Mutating a minibinder against enamine/imine deaminase

Target, enamine/imine deaminase: MKTIINTVNAPAAIGPYSQANLANGVLYISGQIPVDPATGKLVEGIEKETHQVMKNLEAILTEAGMTFKNVVKASIFLKSMDDFAVMNDIYASYLDAESFPARETVQVSCLPKNVDIEISMIAHQD

Starting binder, to which residues belong unless marked as the target's: GEKLLSEEEKKKLVEKVEEMVEKVAETGEERVKEFEFDEEEAVNFYRVIIETIARAAEERGLDFEVTLLSISPNILRVIIRKLQ

Folding the sequences together gives this model.
Amino acid sequence: MKTIINTVNAPAAIGPYSQANLANGVLYISGQIPVDPATGKLVEGIEKETHQVMKNLEAILTEAGMTFKNVVKASIFLKSMDDFAVMNDIYASYLDAESFPARETVQVSCLPKNVDIEISMIAHQD
Amino acid sequence: GEKLLSEEEKKKLVEKVEEMVEKVAETGEERVKEFEFDEEEAVNFYRVIIETIARAAEERGLDFEVTLLSISPNILRVIIRKLQ
């Protein structure tokens, strides 16, 4: 059984993808960029961008009946590794230190809409 | 929010969702229903819906495609479609 997730509390899917799909108790979340879903506009600066990305992920998790405690894997894409420390502190502030997900962080040449950060997550039902 | 549903709220929600699954199973026709919910209970509200559909599908040996479409912060449109 596949459950398609679509929340107004995260940026609408504007291409050939869903915000997330839940299958066999596993939630696959599309990479989130720092668009404010209420305005449709990008936020600026790595601190605000990381907060917005984490809020977008949280909204999608919520619609799947989950929280960040369910996340087993996070993939973090940065435009510049100079942003790692600021990103990492904010990212950690949304998580439970006793159950951090597996993670990679990589630098990329470009991200959609020329943003500074994108994060995707995989979560598992309790 | 992560506030738990009361047992009464949960029982009513489960009954409504089970009725949707039963109708899809009996008719093969897609069913759509809108649910209003308390944002403070959102996590558990969605969890109850998802778990109820999964359990009902397993009990019937059927496969469904479900779309959870949040049309506002406190209104969910649930779409259940039979895949067989």

All structures and binding effects here come from computation rather than measurement.

1. Problem: Would mutating alanine 57 to phenylalanine help or hurt the interaction? Solution: It is predicted to hurt badly. Ala57, in the binder's second helix, only grazes target Met1, whereas the ring rests against it. Added contact does not explain the loss, though the site may lack room for a ring. The starting design remains the incumbent, the best so far and the basis for the next mutant.

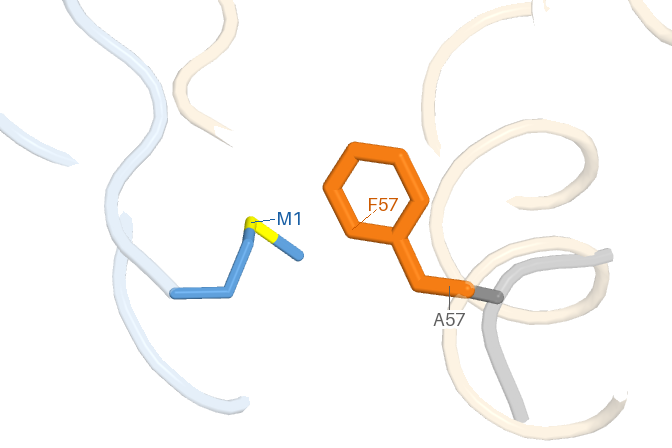
Alanine 57 to phenylalanine beside target Met1, with the old side chain gray, the new one orange and the target blue. The close-ups each come from a single predicted structure, whose polar contacts are dashed; the description keeps to bonds found in a majority of the models.

2. Problem: Should leucine 68 to glutamine be considered a gain-of-binding mutation? Solution: No, predicted binding falls steeply. Leu68, in the binder's second strand, touches target Thr3, Ile5 and Glu63 and pairs through backbone hydrogen bonds with target Ile4 and Asn6. Gln68 engages only target Glu63, hydrogen-bonding to it, and the pairing disappears. A nonpolar side chain probably helps seat this strand.

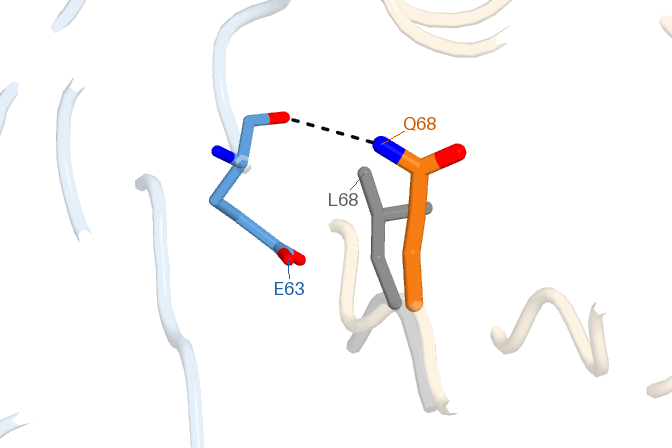
Leucine 68 to glutamine near target Glu63, with the old binder overlaid on the new pose.

3. Problem: Is binding impaired by tyrosine 46 to glutamate with leucine 69 to methionine? Solution: Yes, severely, in the model. Helical Tyr46 lies against target Thr62 and Glu63; Glu46 brings a negative charge beside that glutamate. Met69 keeps leucine's contact with target Asn6, but Arg47 loses its salt bridge to target Asp126. Repulsion is plausible, though neither mutation is tested alone.

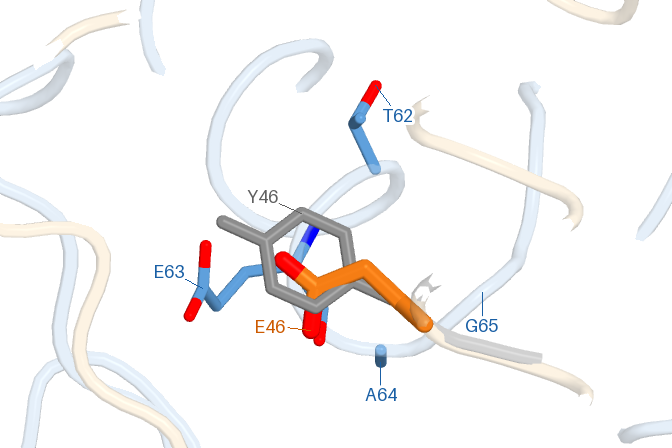
Tyrosine 46 to glutamate beside target Thr62 through Gly65.

4. Problem: Rank alanine 42 to isoleucine plus serine 70 to aspartate against the incumbent: which binds more strongly? Solution: The incumbent, by a wide predicted margin. Helical Ile42 makes fuller contact with target Thr62 than alanine does. On the strand, Asp70 hydrogen-bonds to target Thr7 and Asn9 but loses serine's backbone pairing with target Asn6. Its charge also approaches target Glu63, which may contribute.

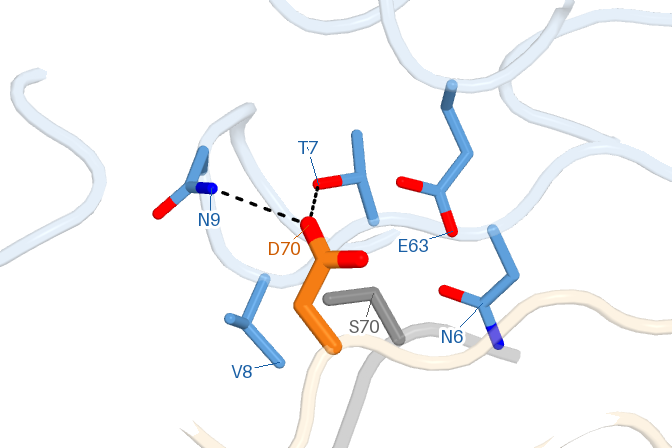
Serine 70 to aspartate beside target Asn6 through Asn9 and Glu63.

5. Problem: What does alanine 54 to glutamine with valine 66 to phenylalanine do to affinity? Solution: It greatly reduces predicted affinity. Helical Gln54 swaps alanine's faint contact with target Met1 for a hydrogen bond to target Gln125. Strand residue Val66 touches target Met1 and Thr3 and pairs with target Lys2 and Ile4; Phe66 retains only the threonine contact. The ring may pry the strands apart, though Gln54 could share responsibility.

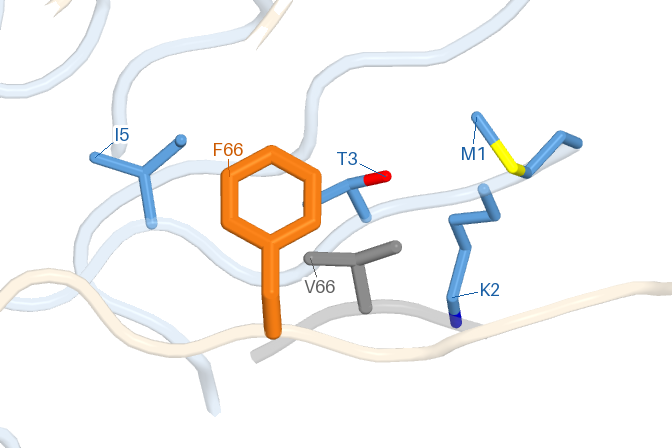
Valine 66 to phenylalanine beside target Met1, Lys2, Thr3 and Ile5.

6. Problem: Would serine 70 to threonine help or hurt? Solution: It is predicted to help. Thr70 keeps serine's contacts with target Asn6 and Thr7, extends the backbone pairing to target Val8 and hydrogen-bonds to target Glu63. Threonine retains the hydroxyl, and its branched shape favors strands, which may steady this segment. This mutant becomes the incumbent.

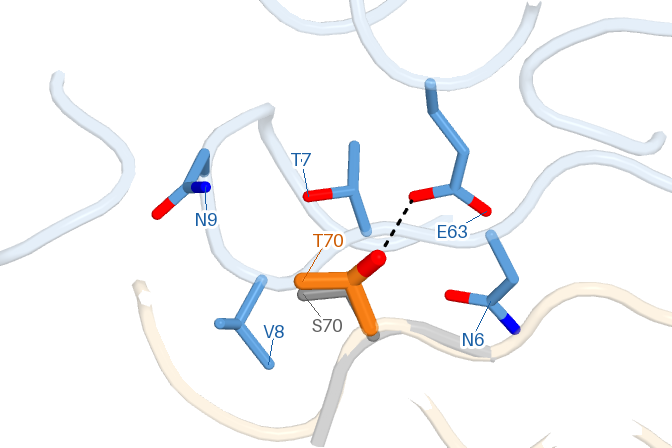
Serine 70 to threonine beside target Asn6 through Asn9 and Glu63.

7. Problem: Is aspartate 63 to asparagine with leucine 68 to phenylalanine a gain-of-binding mutant? Solution: No, computed binding drops sharply. The binder's loop residue Asn63 preserves aspartate's hydrogen bond to the backbone of target Met1. Phe68 stays paired and against target Thr3, exchanging contact with target Glu63 for target Ile5. These modest changes do not account for the drop; the rigid ring may fit poorly.

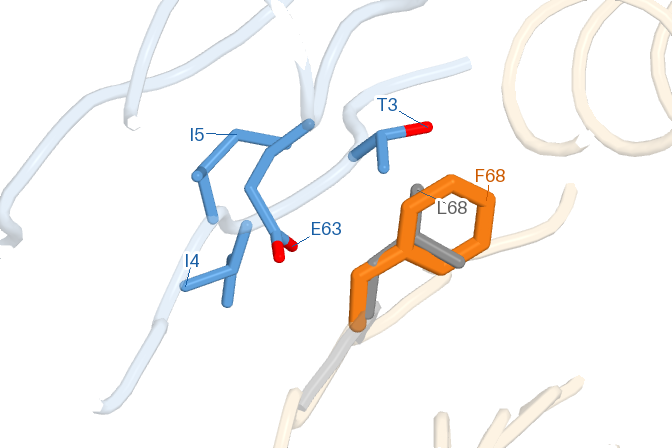
Leucine 68 to phenylalanine beside target Thr3, Ile4, Ile5 and Glu63.

8. Problem: Is binding impaired by tyrosine 46 to methionine with phenylalanine 64 to leucine? Solution: Not at all; predicted binding is enhanced. Met46 leaves target Thr62 but stays against target Glu63. On the strand, Leu64 settles onto target Met1, which Phe64 only skims. Thr70 gains a backbone hydrogen bond to target Glu63, while binder Asp63 loses its bond to target Met1. Both mutations enter the incumbent.

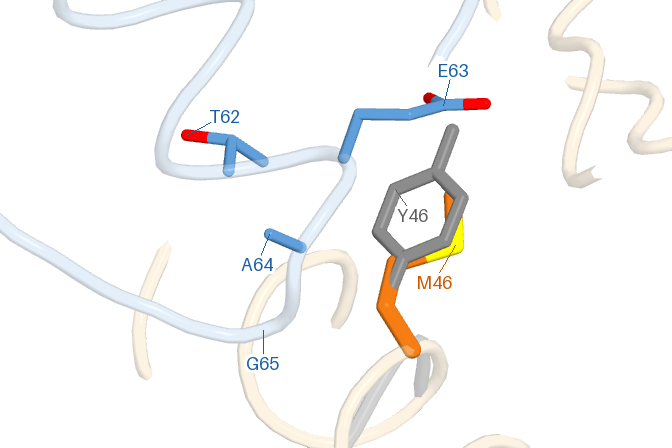
Tyrosine 46 to methionine beside target Thr62 through Gly65.

9. Problem: Rank the reversal of leucine 64 to phenylalanine against the incumbent: which binds more strongly? Solution: Neither; they look equivalent in the model. Phe64 loosens the contact with target Met1, while binder Asp63 regains its hydrogen bond there. The previous gain therefore probably owes more to Met46, whose flexible, uncharged chain may suit the target's helix. The incumbent keeps Leu64.

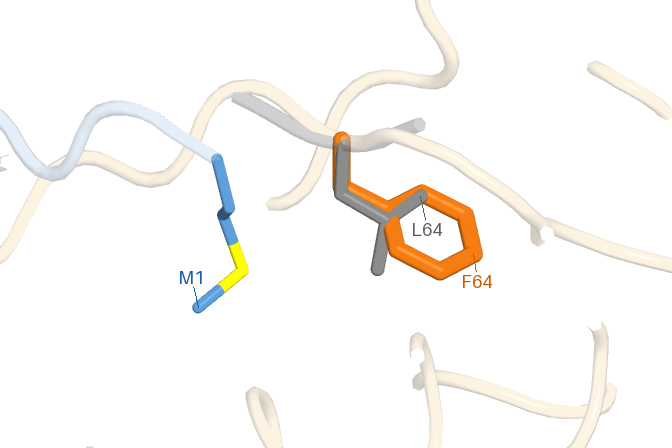
Leucine 64 to phenylalanine beside target Met1.

10. Problem: What does methionine 46 to valine with leucine 68 to phenylalanine do to affinity? Solution: It reduces expected affinity drastically. Val46 adds target Ala64 and Gly65 to methionine's contact, and Phe68 adds target Glu63 to leucine's, so the contacts offer no explanation. Phe68 again accompanies a large loss, but valine is also a poorer helix former than methionine, and either could matter.

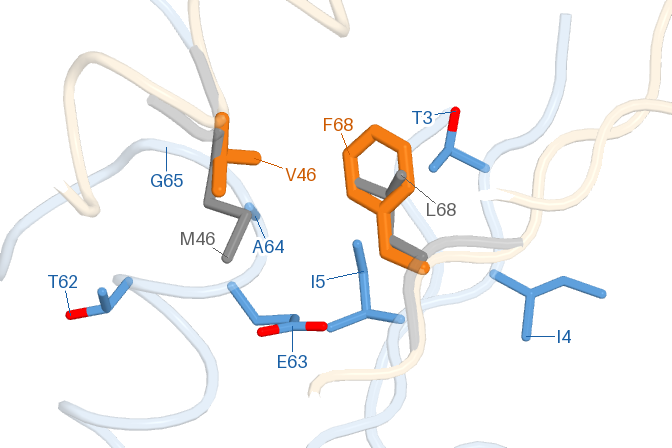
Leucine 68 to phenylalanine and methionine 46 to valine beside target Thr3 through Ile5 and Thr62 through Gly65.

11. Problem: Would valine 66 to threonine help or hurt? Solution: Neither, really, by prediction. Thr66 keeps the backbone pairing and the contact with target Thr3 but releases target Met1, while Leu68 loses touch with target Thr3 and Ile5. A valine-like shape with intact pairing seems sufficient here. The incumbent retains Val66.

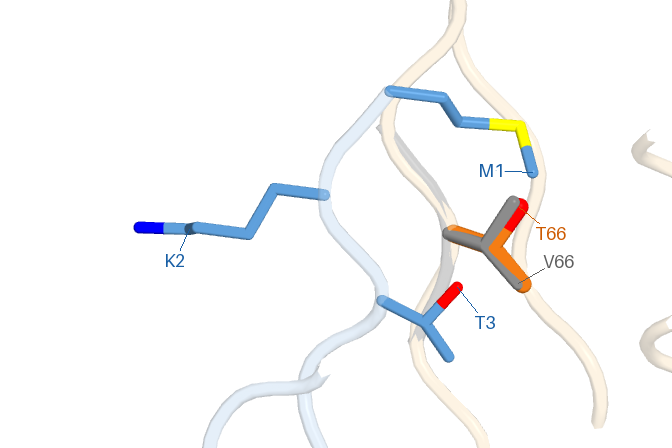
Valine 66 to threonine beside target Met1, Lys2 and Thr3.

12. Problem: Should arginine 47 to histidine with isoleucine 50 to methionine count as a gain-of-binding mutant? Solution: No, modelled binding is far weaker. From the helix, Arg47 forms a salt bridge with target Asp126 and hydrogen-bonds to the backbone of target Gly65; the shorter, mostly neutral histidine merely touches target Gln125. Met50 abandons isoleucine's nonpolar partners, target Leu22 and Ala64, for target Thr3. Either loss could be responsible.

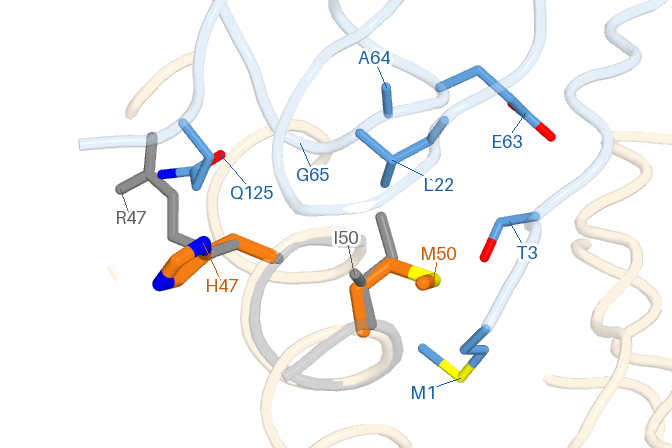
Arginine 47 to histidine and isoleucine 50 to methionine near target Thr3, Leu22, Ala64, Gly65 and Gln125.

13. Problem: Is binding impaired by returning threonine 70 to serine? Solution: No, it is predicted to be preserved. Ser70 reproduces threonine's contacts, including the bonds to target Val8 and Glu63. Threonine's earlier advantage thus seems to depend on context: with Met46 and Leu64 present, the extra methyl appears dispensable. Thr70 stays in the incumbent.

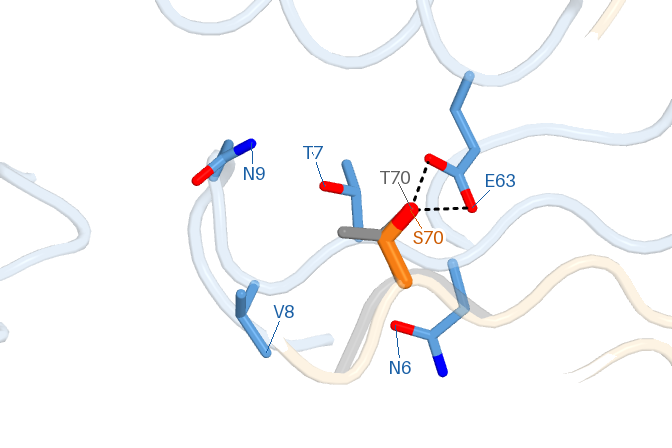
Threonine 70 to serine beside target Asn6 through Asn9 and Glu63.

14. Problem: Which binds more strongly, the incumbent or alanine 42 to isoleucine plus valine 66 to alanine? Solution: The incumbent is predicted to. Ile42 again meets target Thr62, and Glu65 gains a salt bridge to target Lys2. Ala66 stays paired but releases target Met1, and Leu68 leaves target Thr3 and Ile5. The tolerated Thr66 sheds the same contacts, so the cause may instead be alanine's weak strand preference, or Ile42.

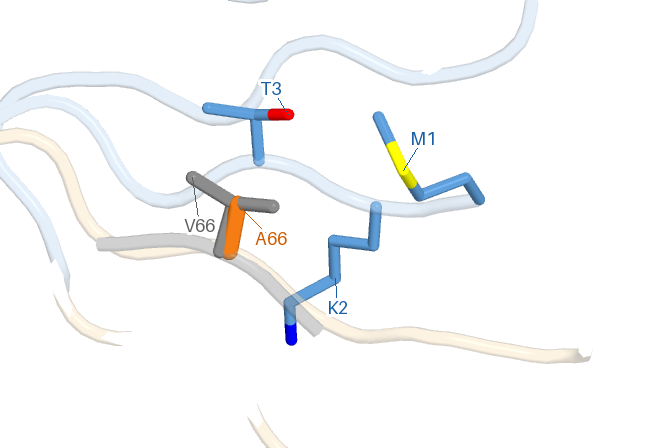
Valine 66 to alanine beside target Met1, Lys2 and Thr3.

15. Problem: What does glutamate 51 to aspartate with valine 66 to aspartate do to affinity? Solution: It lowers computed affinity severely. In the incumbent, helical Glu51 only brushes target Gln125, while Val66 pairs with the target's strand. The mutant cannot be placed reliably, so its contacts are unknown. Burying a charge in valine's place is a plausible but unproven cause.

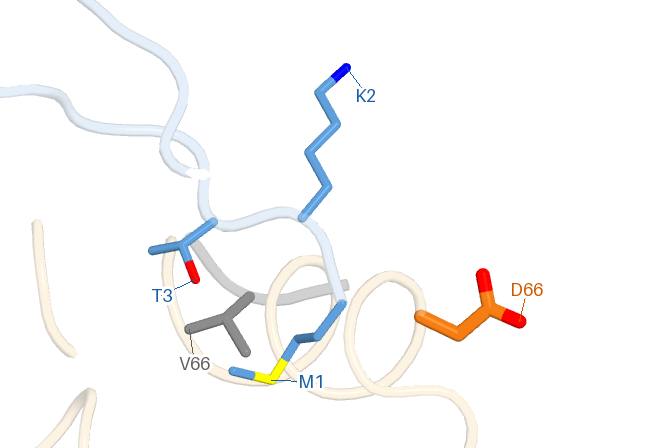
Valine 66 to aspartate near target Met1, Lys2 and Thr3, with the mutant overlaid on the incumbent's pose.

16. Problem: Would alanine 54 to serine with serine 72 to arginine help or hurt? Solution: Neither, according to the prediction. Before and after, helix position 54 scarcely reaches target Met1, and strand position 72 scarcely reaches target Val8. Such marginal contacts probably explain why a hydroxyl and a charge matter little. The incumbent stands.

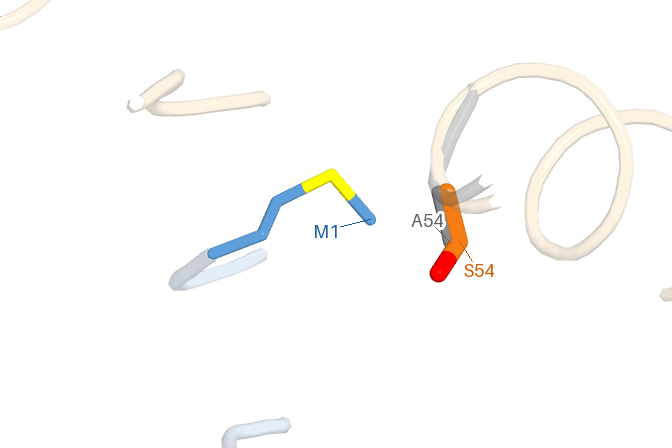
Alanine 54 to serine beside target Met1.

17. Problem: Is valine 66 to isoleucine with threonine 67 to glutamate a gain-of-binding mutant? Solution: No, the computed effect is neutral. Ile66 preserves valine's contacts, and Glu67 lies against target Ile4 as threonine does, although Ile53 loses contact with target Met1. Isoleucine, like valine and threonine, branches next to the backbone, which may be what position 66 needs. Neither mutation is kept.

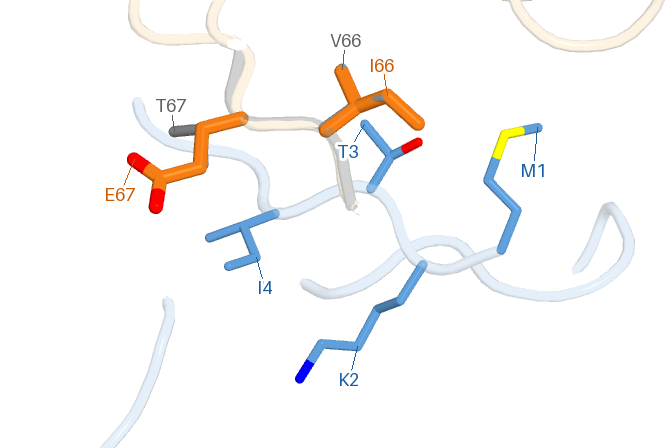
Valine 66 to isoleucine and threonine 67 to glutamate beside target Met1 through Ile4.

18. Problem: Is binding impaired by valine 66 to threonine with serine 72 to glutamate? Solution: No, predicted binding is preserved. Thr66 again stays paired while releasing target Met1, and Leu68 again leaves target Thr3 and Ile5. Glu72, like serine, hardly meets target Val8, so this position seems to accept either charge. The incumbent is unchanged.

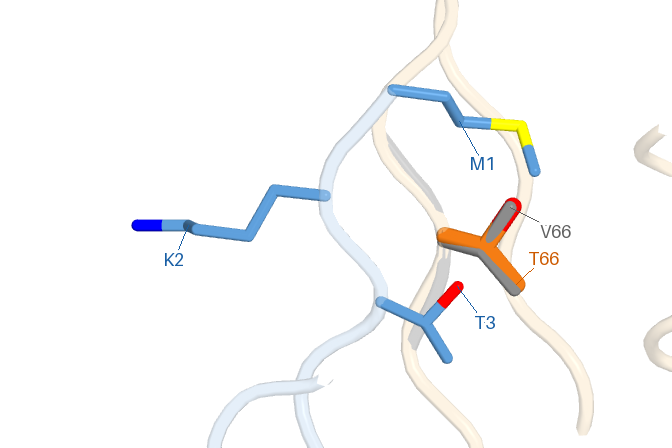
Valine 66 to threonine beside target Met1, Lys2 and Thr3.

The best design carries tyrosine 46 to methionine, phenylalanine 64 to leucine and serine 70 to threonine. It is predicted to bind far better than the starting design, with a confidently modelled interface.

Final binder: GEKLLSEEEKKKLVEKVEEMVEKVAETGEERVKEFEFDEEEAVNFMRVIIETIARAAEERGLDLEVTLLTISPNILRVIIRKLQ

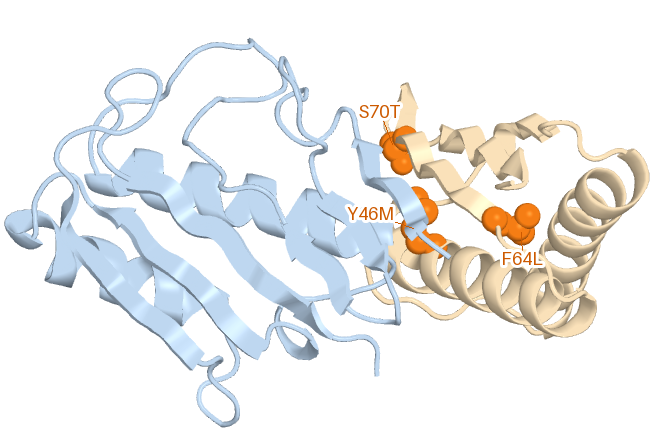
The final complex, with the target pale blue, the binder pale orange and the mutated side chains as orange spheres.

The predictions favor a binder strand whose positions 66, 68 and 70 pair with the target's backbone from Lys2 to Val8. Position 66 suits valine, isoleucine or threonine, position 68 suits leucine, and position 70 suits a small hydroxyl side chain near target Glu63. On the helix, they favor methionine at 46 against target Glu63, arginine at 47 reaching target Gly65 and Asp126, and isoleucine at 50 against target Leu22 and Ala64. Positions 64, 67 and 72 tolerate the alternatives tried.

They disfavor phenylalanine at 57 and glutamine at 68. On the less certain evidence of paired mutations, they also argue against negative charge at 46 or 70, aromatic rings at 66 or 68, and alanine or aspartate at 66.